# Fitting an antibody to a bacterial isopropylmalate/homocitrate/citramalate synthase

A lone tryptophan, set in a helix among leucine and isoleucine side chains, marked this site on a bacterial isopropylmalate/homocitrate/citramalate synthase. Nearby lay strands and a loop bearing glutamates.

Target: MKGVEIVKAYYNSFNQKDWQGMLDLLDENIRHESNQGDVRVGKEKFTAFLQKMDESYEETLTDMVFLAEETGTRVAVEFVVNGIYKKGEEGLPEAHGQTYVLPAGAFLEVKDGKITRVTTYYNLTLWIELVSK

Starting antibody Fv: VH: EVQLVESGGGLVQPGGSLRLSCAASGFTSGSPKMHWVRQAPGKGLEWVASIDPNLGITSYADSVKGRFTISADTSKNTAYLQMNSLRAEDTAVYYCARDRRVYIDRNNGWITVGIHYWGQGTLVTVSS VL: DIQMTQSPSSLSASVGDRVTITCRASQSVISYLAWYQQKPGKAPKLLIYSASSLESGVPSRFSGSRSGTDFTLTISSLQPEDFATYYCQQYLKTPLTFGQGTKVEIK

Here is the predicted structure of the unmutated complex.
């Protein structure tokens, strides 16, 4: 299966809230990176992240554009996040069920039919503005 | 417990120089920016300078550009303010200060939530 | 540069009064706005960060709010230990800027 097809399946599972479908596409030692933060390694940490995000946010991705280099091992995705902010955390604005529409992107690496890296970027300052109303 | 201790203040004539030091202890996470903030007698707070000790990026208030230099020695967890060409209007209590940072699961990393840590200040008097 | 205009410059109030201090930014600082309390001869103390988040150990009678570029610090029931000077400060970008301060005197 080409890398783009795997990445499309991954984000389709996300939009269906099929967390197990997402995890099944990941390498056991998946590297998870976001927004200049630290790296999480392994499915256990990725699962914990998904659980926390599901508790705090309800997000659906739209306007997805998938790009890949010639070998299909490196994939980039542009998308729009449509979200509901359900539960806050220290350092962020208080959650009141605010909705937001946020441009974002990701870079992924695919090897042997599994995603080995997911790096997600978005403008955190913009998100804070959108949920601070 | 986090502590910031300033030193190097004193009396100096106009046109003179002083070097302030700020020793920090008790930090357990992150590498927050260091700041100097001053307060003239009976006046409000004025930011003077900042340094990101990891990137070496510095910034200065217009009132001190070209005269003051902030630096840091990360091995000693110490920041410095070299003050040259001092003027009477530089007379103030000089506070050393540091950002507080909080870990954010959404960002998988740290963000700044303001200046939380302050020293008790060191007085600089510029007078003939 | 972002200018912070704070008002009033001083006020007198009785114990138990509701006190409101305002701060206006010359351009958007989003929610990167802090409030400090300073007592004579002491370093400033952080009260509020991110415009409305109460710093640990600060009494719940203190609160902060934002409306666009206007920020408000409220003390719901003034106590004798609250006489001090209060400063707002934006920390979105350098130069970091403080309001001019508001001196609160207990009548």
């Amino acid at each position: 299966m080409k890398g783009v097809e795997i990445v499309k399946a991954y984000y389709n599972s996300f939009n269906q809230k099929d967390w197990q479908g997402m995890l099944d596409l990941l390498d056991e030692n998946i590297r998870h990176e976001s927004n200049q933060g630290d790296v999480r390694v392994g499915k256990e940490k990725f699962t914990a992240f998904l659980q926390k995000m599901d508790e705090s946010y309800e997000e659906t991705l739209t306007d997805m554009v998938f790009l890949a280099e010639e070998t299909g091992t490196r994939v980039a995705v542009e998308f729009v996040v449509n979200g509901i902010y359900k539960k806050g955390e220290e350092g962020l604005p208080e959650a009141h069920g605010q909705t937001y529409v946020l441009p974002a992107g990701a870079f992924l690496e695919v090897k042997d039919g599994k995603i080995t890296r997911v790096t997600t970027y978005y403008n955190l300052t913009l998100w804070i503005e959108l949920v601070s109303k | 417990e986090v502590q910031l201790v300033e030193s190097g203040g004193g009396l100096v004539q106009p046109g003179g120089s002083l070097r302030l030091s700020c020793a920090a202890s008790g930090f357990t996470s992150g590498s927050p920016k260091m700041h100097w903030v001053r307060q003239a007698p009976g006046k409000g707070l004025e930011w003077v300078a900042s340094i990101d000790p990891n990137l070496g990026i510095t910034s200065y208030a217009d009132s001190v550009k070209g005269r003051f230099t902030i630096s840091a020695d990360t091995s000693k967890n110490t920041a410095y303010l070299q003050m040259n060409s001092l003027r009477a209007e530089d007379t103030a209590v000089y506070y050393c200060a540091r950002d507080r940072r909080v870990y954010i699961d959404r960002n998988n990393g740290w963000i700044t939530v303001g200046i939380h840590y302050w020293g008790q200040g060191t007085l600089v008097t510029v007078s003939s | 540069d972002i200018q912070m205009t704070q008002s009033p410059s001083s006020l007198s109030a009785s114990v138990g009064d509701r006190v409101t201090i305002t701060c206006r930014a010359s351009q958007s600082v989003i929610s990167y706005l802090a409030w400090y309390q300073q007592k004579p001869g002491k370093a400033p103390k952080l009260l509020i960060y991110s415009a409305s988040s109460l710093e640990s150990g600060v009494p719940s009678r203190f609160s902060g709010s934002r409306s666009g570029t206007d920020f408000t610090l409220t003390i719901s029931s003034l106590q004798p230990e609250d006489f001090a000077t209060y400063y707002c400060q934006q920390y979105l970008k350098t130069p970091l800027t403080f309001g001019q301060g508001t001196k609160v005197e207990i009548k």

All structures and effects here were computed, and none was measured in a laboratory. Numbering runs sequentially along each chain, and antibody residues are labelled heavy or light. Each trial was compared with the template, the best design up to that point.

## 1. Heavy I104Y and light Y49A

Heavy I104, in CDR-H3, rested against target E89, G91 and L92, while framework residue light Y49 grazed E90 and G91. The pair was predicted to weaken binding. No reliable pose emerged, leaving the cause open.

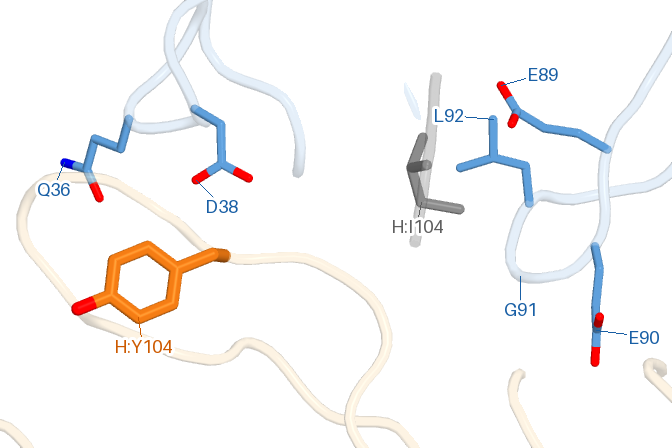
Heavy I104Y laid onto the template's pose near target E89, G91 and L92, with the old side chain gray, the new one orange and target residues blue. Dashes in these pictures mark polar contacts in a single prediction; only those that persist from model to model count as bonds in the text.

## 2. Heavy V113P and light I30Q

Heavy V113, in CDR-H3, brushed target G91, and light I30, in CDR-L1, lay against I128 and E129. Computed binding went down. The variant could not be placed with confidence, though proline may have distorted the loop.

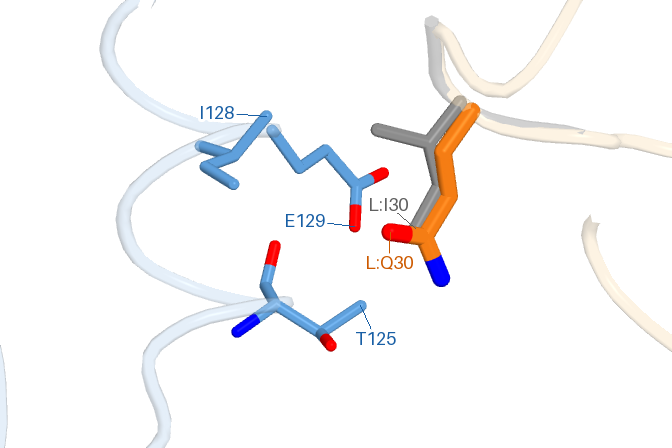
Light I30Q laid onto the template's pose beside target T125, I128 and E129.

## 3. Heavy Y103F and R106K

Heavy Y103 skimmed target D38, R40, E89 and E90. Heavy R106 leaned on Y57, Y122 and W127, formed a salt bridge with E59 and made backbone hydrogen bonds to E89 and Y122. This variant was expected to be a weaker binder. Its pose was too uncertain to show which mutation mattered.

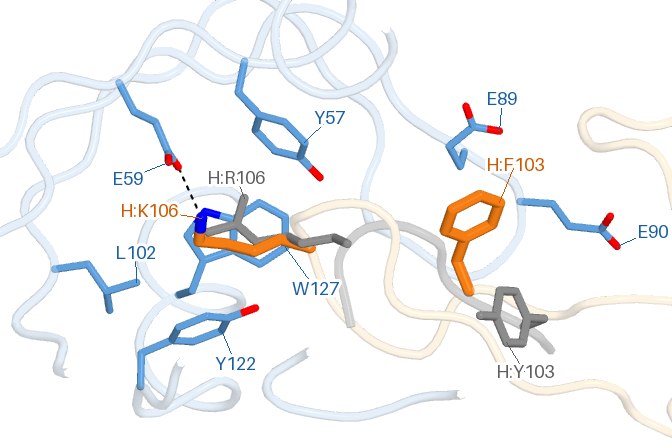
Heavy R106K and Y103F with target Y57, E59, E89, Y122 and W127.

## 4. Heavy I104Y and light S50R

Heavy I104 again gave up its place against target E89, G91 and L92, this time alongside light S50, a CDR-L2 residue just reaching G91. The combination was predicted to be deleterious, with no dependable pose. A second loss with tyrosine suggested crowding at heavy 104, without isolating it.

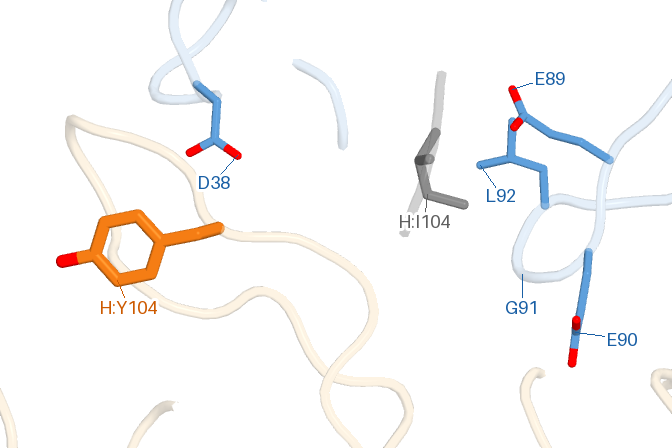
Heavy I104Y laid onto the template's pose near target E89, E90, G91 and L92.

## 5. Heavy D105E and light I30N

Heavy D105 formed a salt bridge with target K52 but sat close to the like-charged E89. Light I30 contacted I128 and E129. Together the mutations were predicted to strengthen binding, and both entered the template.

Heavy E105 now paired with target R40 while still touching K52, and light N30 lay against T125. Glutamate's extra length plausibly reached R40 and eased repulsion from E89, although either mutation could have contributed.

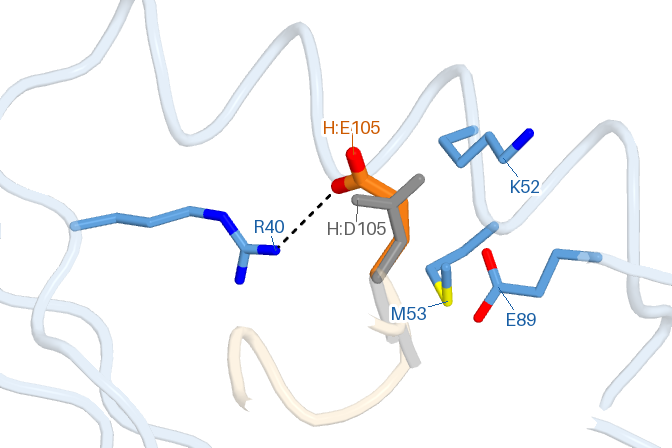
Heavy D105E among target R40, K52, M53 and E89.

## 6. Heavy R106K and light Y49F

Heavy R106 still joined target E59 to its aromatic contacts, while light Y49 now touched G91 and hydrogen-bonded to its backbone. The pair was predicted to be neutral and was not kept.

Lysine lost the E59 salt bridge but retained the aromatic contacts and added L92. Phenylalanine stayed against G91. Packing thus seemed more important than the lost polar bonds. This also cast suspicion on heavy Y103F in trial 3, albeit on a different template.

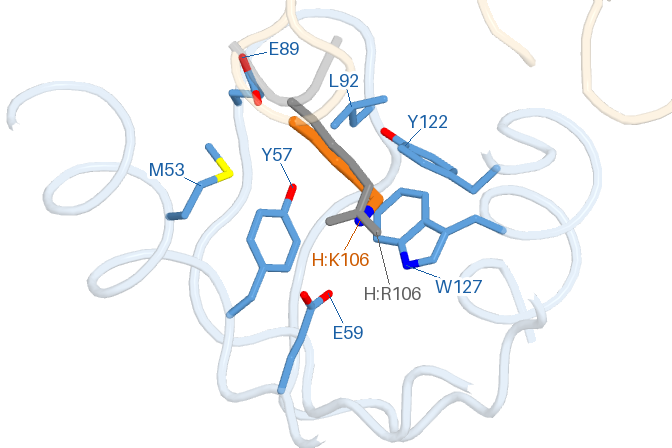
Heavy R106K with target Y57, E59, L92, Y122 and W127.

## 7. Heavy N107T and I111L

Heavy N107 hydrogen-bonded to target N35 and Y122, and heavy I111 sat against G91. Computed binding stayed about level, so the template stood.

Threonine met target L124, while leucine only grazed G91, L92 and I128. A new nonpolar contact may have offset the lost hydrogen bonds.

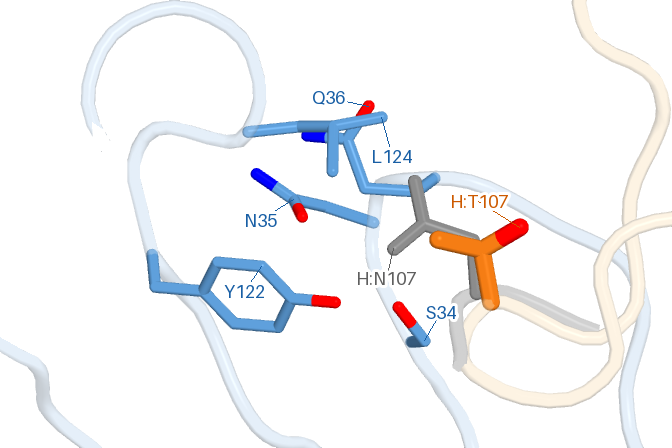
Heavy N107T near target N35, Y122 and L124.

## 8. Heavy I104H and I111N

Heavy I104 contacted target E89 and L92, and heavy I111 covered G91. This variant was far less likely to bind, by the model. No trustworthy pose was found, but making both residues polar probably removed nonpolar cover from the target loop.

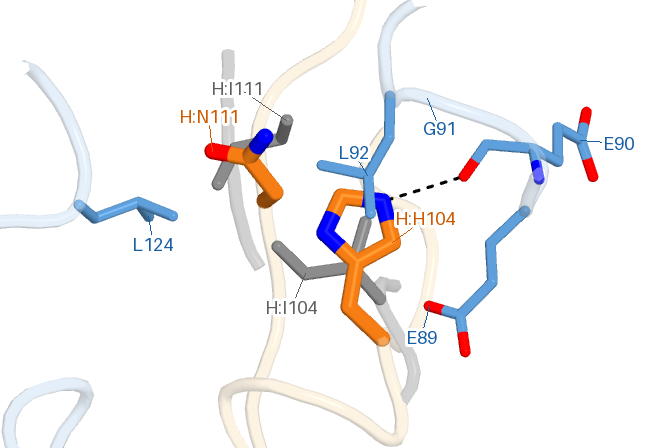
Heavy I104H and I111N near target E89, G91 and L92.

## 9. Heavy N107A and light S31I

Heavy N107 bonded to target N35 and Y122, and light S31, in CDR-L1, to S132. Computed binding went up, and both mutations were carried forward.

Heavy A107 made a backbone hydrogen bond to target S34, light I31 settled against I128, and heavy Y103 engaged D38 and R40. Isoleucine likely suited the nonpolar helix surface, while alanine may have let CDR-H3 reseat. Their contributions were not separated.

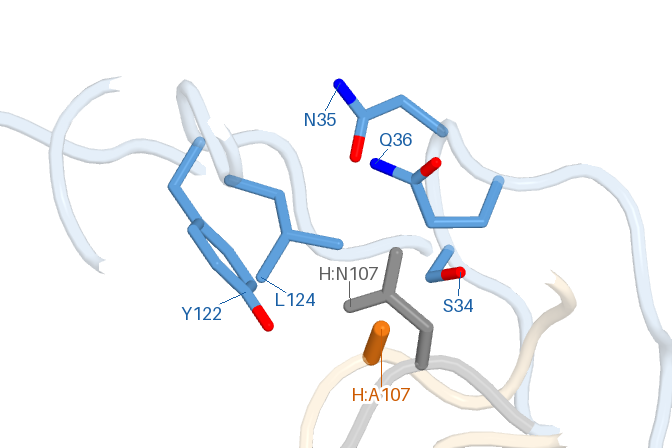
Heavy N107A beside target S34, N35, Y122 and L124.

## 10. Light Y32H and Y49L

Light Y32, in CDR-L1, touched and hydrogen-bonded to target T125, as light Y49 did with G91. The pair was predicted to weaken binding and was dropped.

Histidine held no lasting contact, and leucine merely brushed target E90. The smaller side chains apparently fell short of their partners, consistent with phenylalanine being tolerated at light 49.

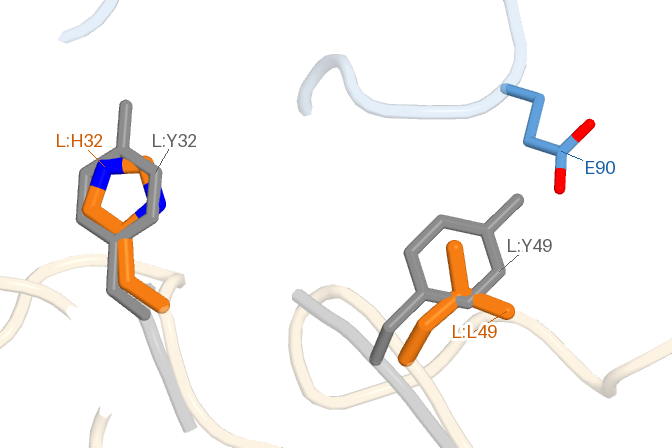
Light Y49L and Y32H near target E90, with the old binder laid onto the new pose.

## 11. Heavy N108G and light N30I

Heavy N108 hydrogen-bonded to target R40 and the backbone of H32, and light N30 to E129. The result was expected to be a stronger binder and became the template.

Heavy G108 paired backbone to backbone with target D38, as did heavy A107 with N35. The restored light I30 touched T125. Glycine may have eased the loop's approach to the strands, though the isoleucine could share the credit.

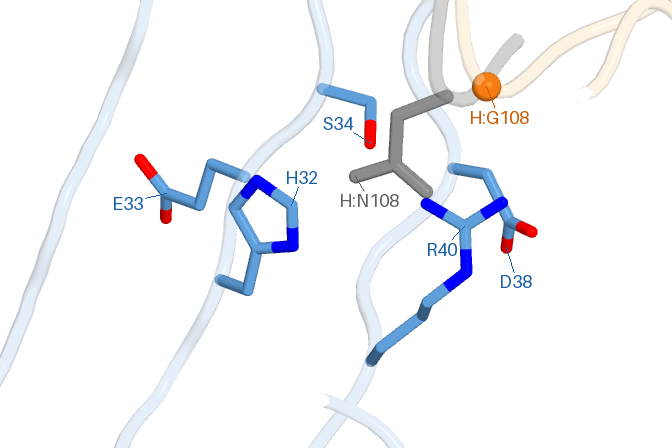
Heavy N108G beside target H32, S34, D38 and R40.

## 12. Heavy P32Y and light L96W

Neither heavy P32, in CDR-H1, nor light L96, in CDR-L3, had a consistent target contact. Predicted binding was essentially unchanged, and neither mutation was kept. The larger rings also found no steady partner, presumably lying too far away.

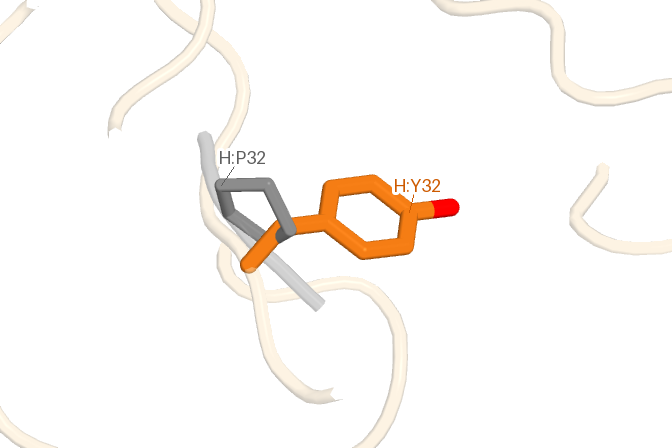
Heavy P32Y, with no target residue close enough to draw.

## 13. Heavy G109I and V113L

Heavy G109 lightly touched target Q36 and D38, and heavy V113 skimmed G91. The pair was predicted to be deleterious, leaving the template in place.

Isoleucine reached target L124 and leucine reached E90, but heavy A107 lost backbone bonds to N35 and Q36, and heavy Y103 lost its hydrogen bond to D38. The added bulk may have shifted CDR-H3.

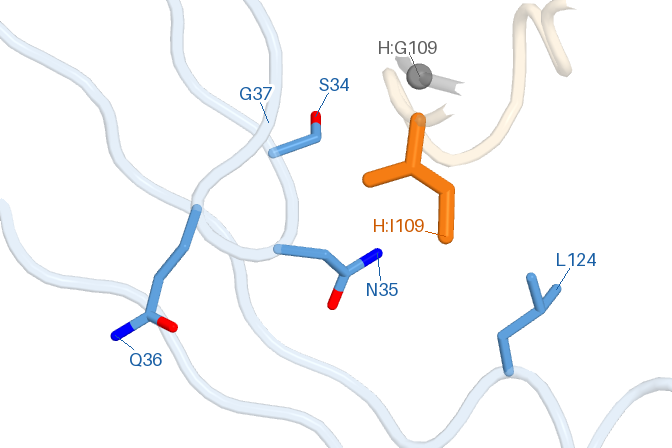
Heavy G109I near target N35, Q36, G37 and L124.

## 14. Heavy G108L and light Y32F

Heavy G108 paired with the backbone of target D38, while light Y32 touched and hydrogen-bonded to T125. This variant was more likely to bind, by the model, and both mutations were kept.

Heavy L108 retained the D38 bond and nestled against target H32, E33, S34, R40 and F49. Light F32 lay against I128. Heavy A107 traded its N35 and Q36 bonds for one to S34. Leucine probably filled space that neither asparagine nor glycine had used well, though its effect was not isolated.

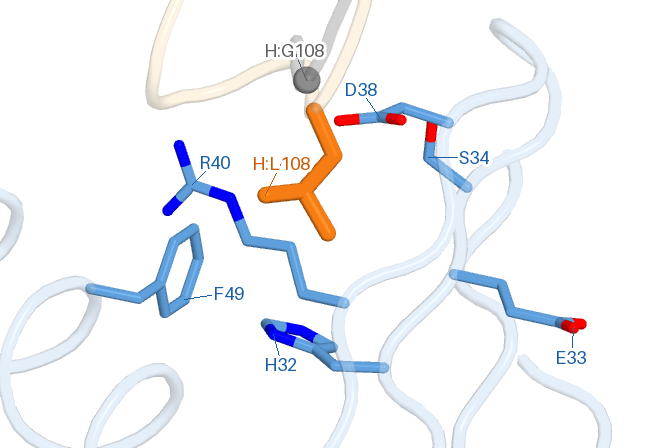
Heavy G108L among target H32, E33, S34, D38, R40 and F49.

## What the predictions favored

The design from trial 14 was the best overall, with a confidently modelled interface and far stronger predicted binding than the start. It carried heavy D105E, N107A and N108L, plus light S31I and Y32F.

Final design: VH: EVQLVESGGGLVQPGGSLRLSCAASGFTSGSPKMHWVRQAPGKGLEWVASIDPNLGITSYADSVKGRFTISADTSKNTAYLQMNSLRAEDTAVYYCARDRRVYIERALGWITVGIHYWGQGTLVTVSS VL: DIQMTQSPSSLSASVGDRVTITCRASQSVIIFLAWYQQKPGKAPKLLIYSASSLESGVPSRFSGSRSGTDFTLTISSLQPEDFATYYCQQYLKTPLTFGQGTKVEIK

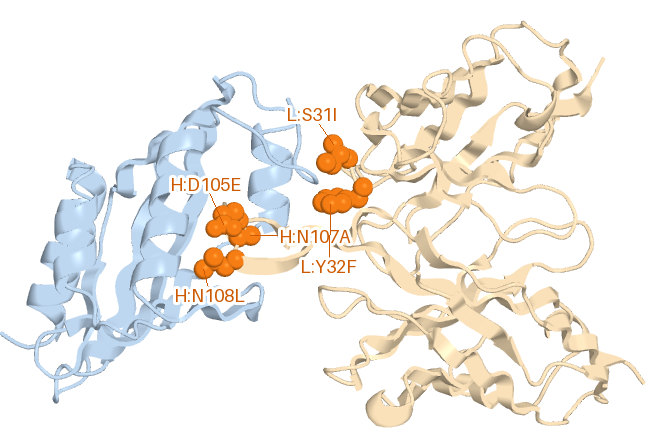
The final complex, with the target pale blue, the binder pale orange and side chains that differ from the start as orange spheres.

CDR-H3 carried most of the modelled interface. The predictions favored isoleucine at heavy 104 and a nonpolar residue at heavy 111 over target G91 and L92. They also favored heavy E105 facing R40, with heavy Y103 bonding to D38 and R40. Heavy 106 suited a long, basic side chain against Y57 and W127, followed by a small alanine at 107 and a leucine at 108 reaching F49. Heavy R100, never varied, paired with E90.

On the light chain, the predictions favored nonpolar I30, I31 and F32 around target I128, and an aromatic ring at light 49.

Changes to avoid, each seen only in pairs, included rings at heavy 104, asparagine at heavy 111, bulk at heavy 109, proline or leucine at heavy 113, and smaller side chains at light 32 or 49.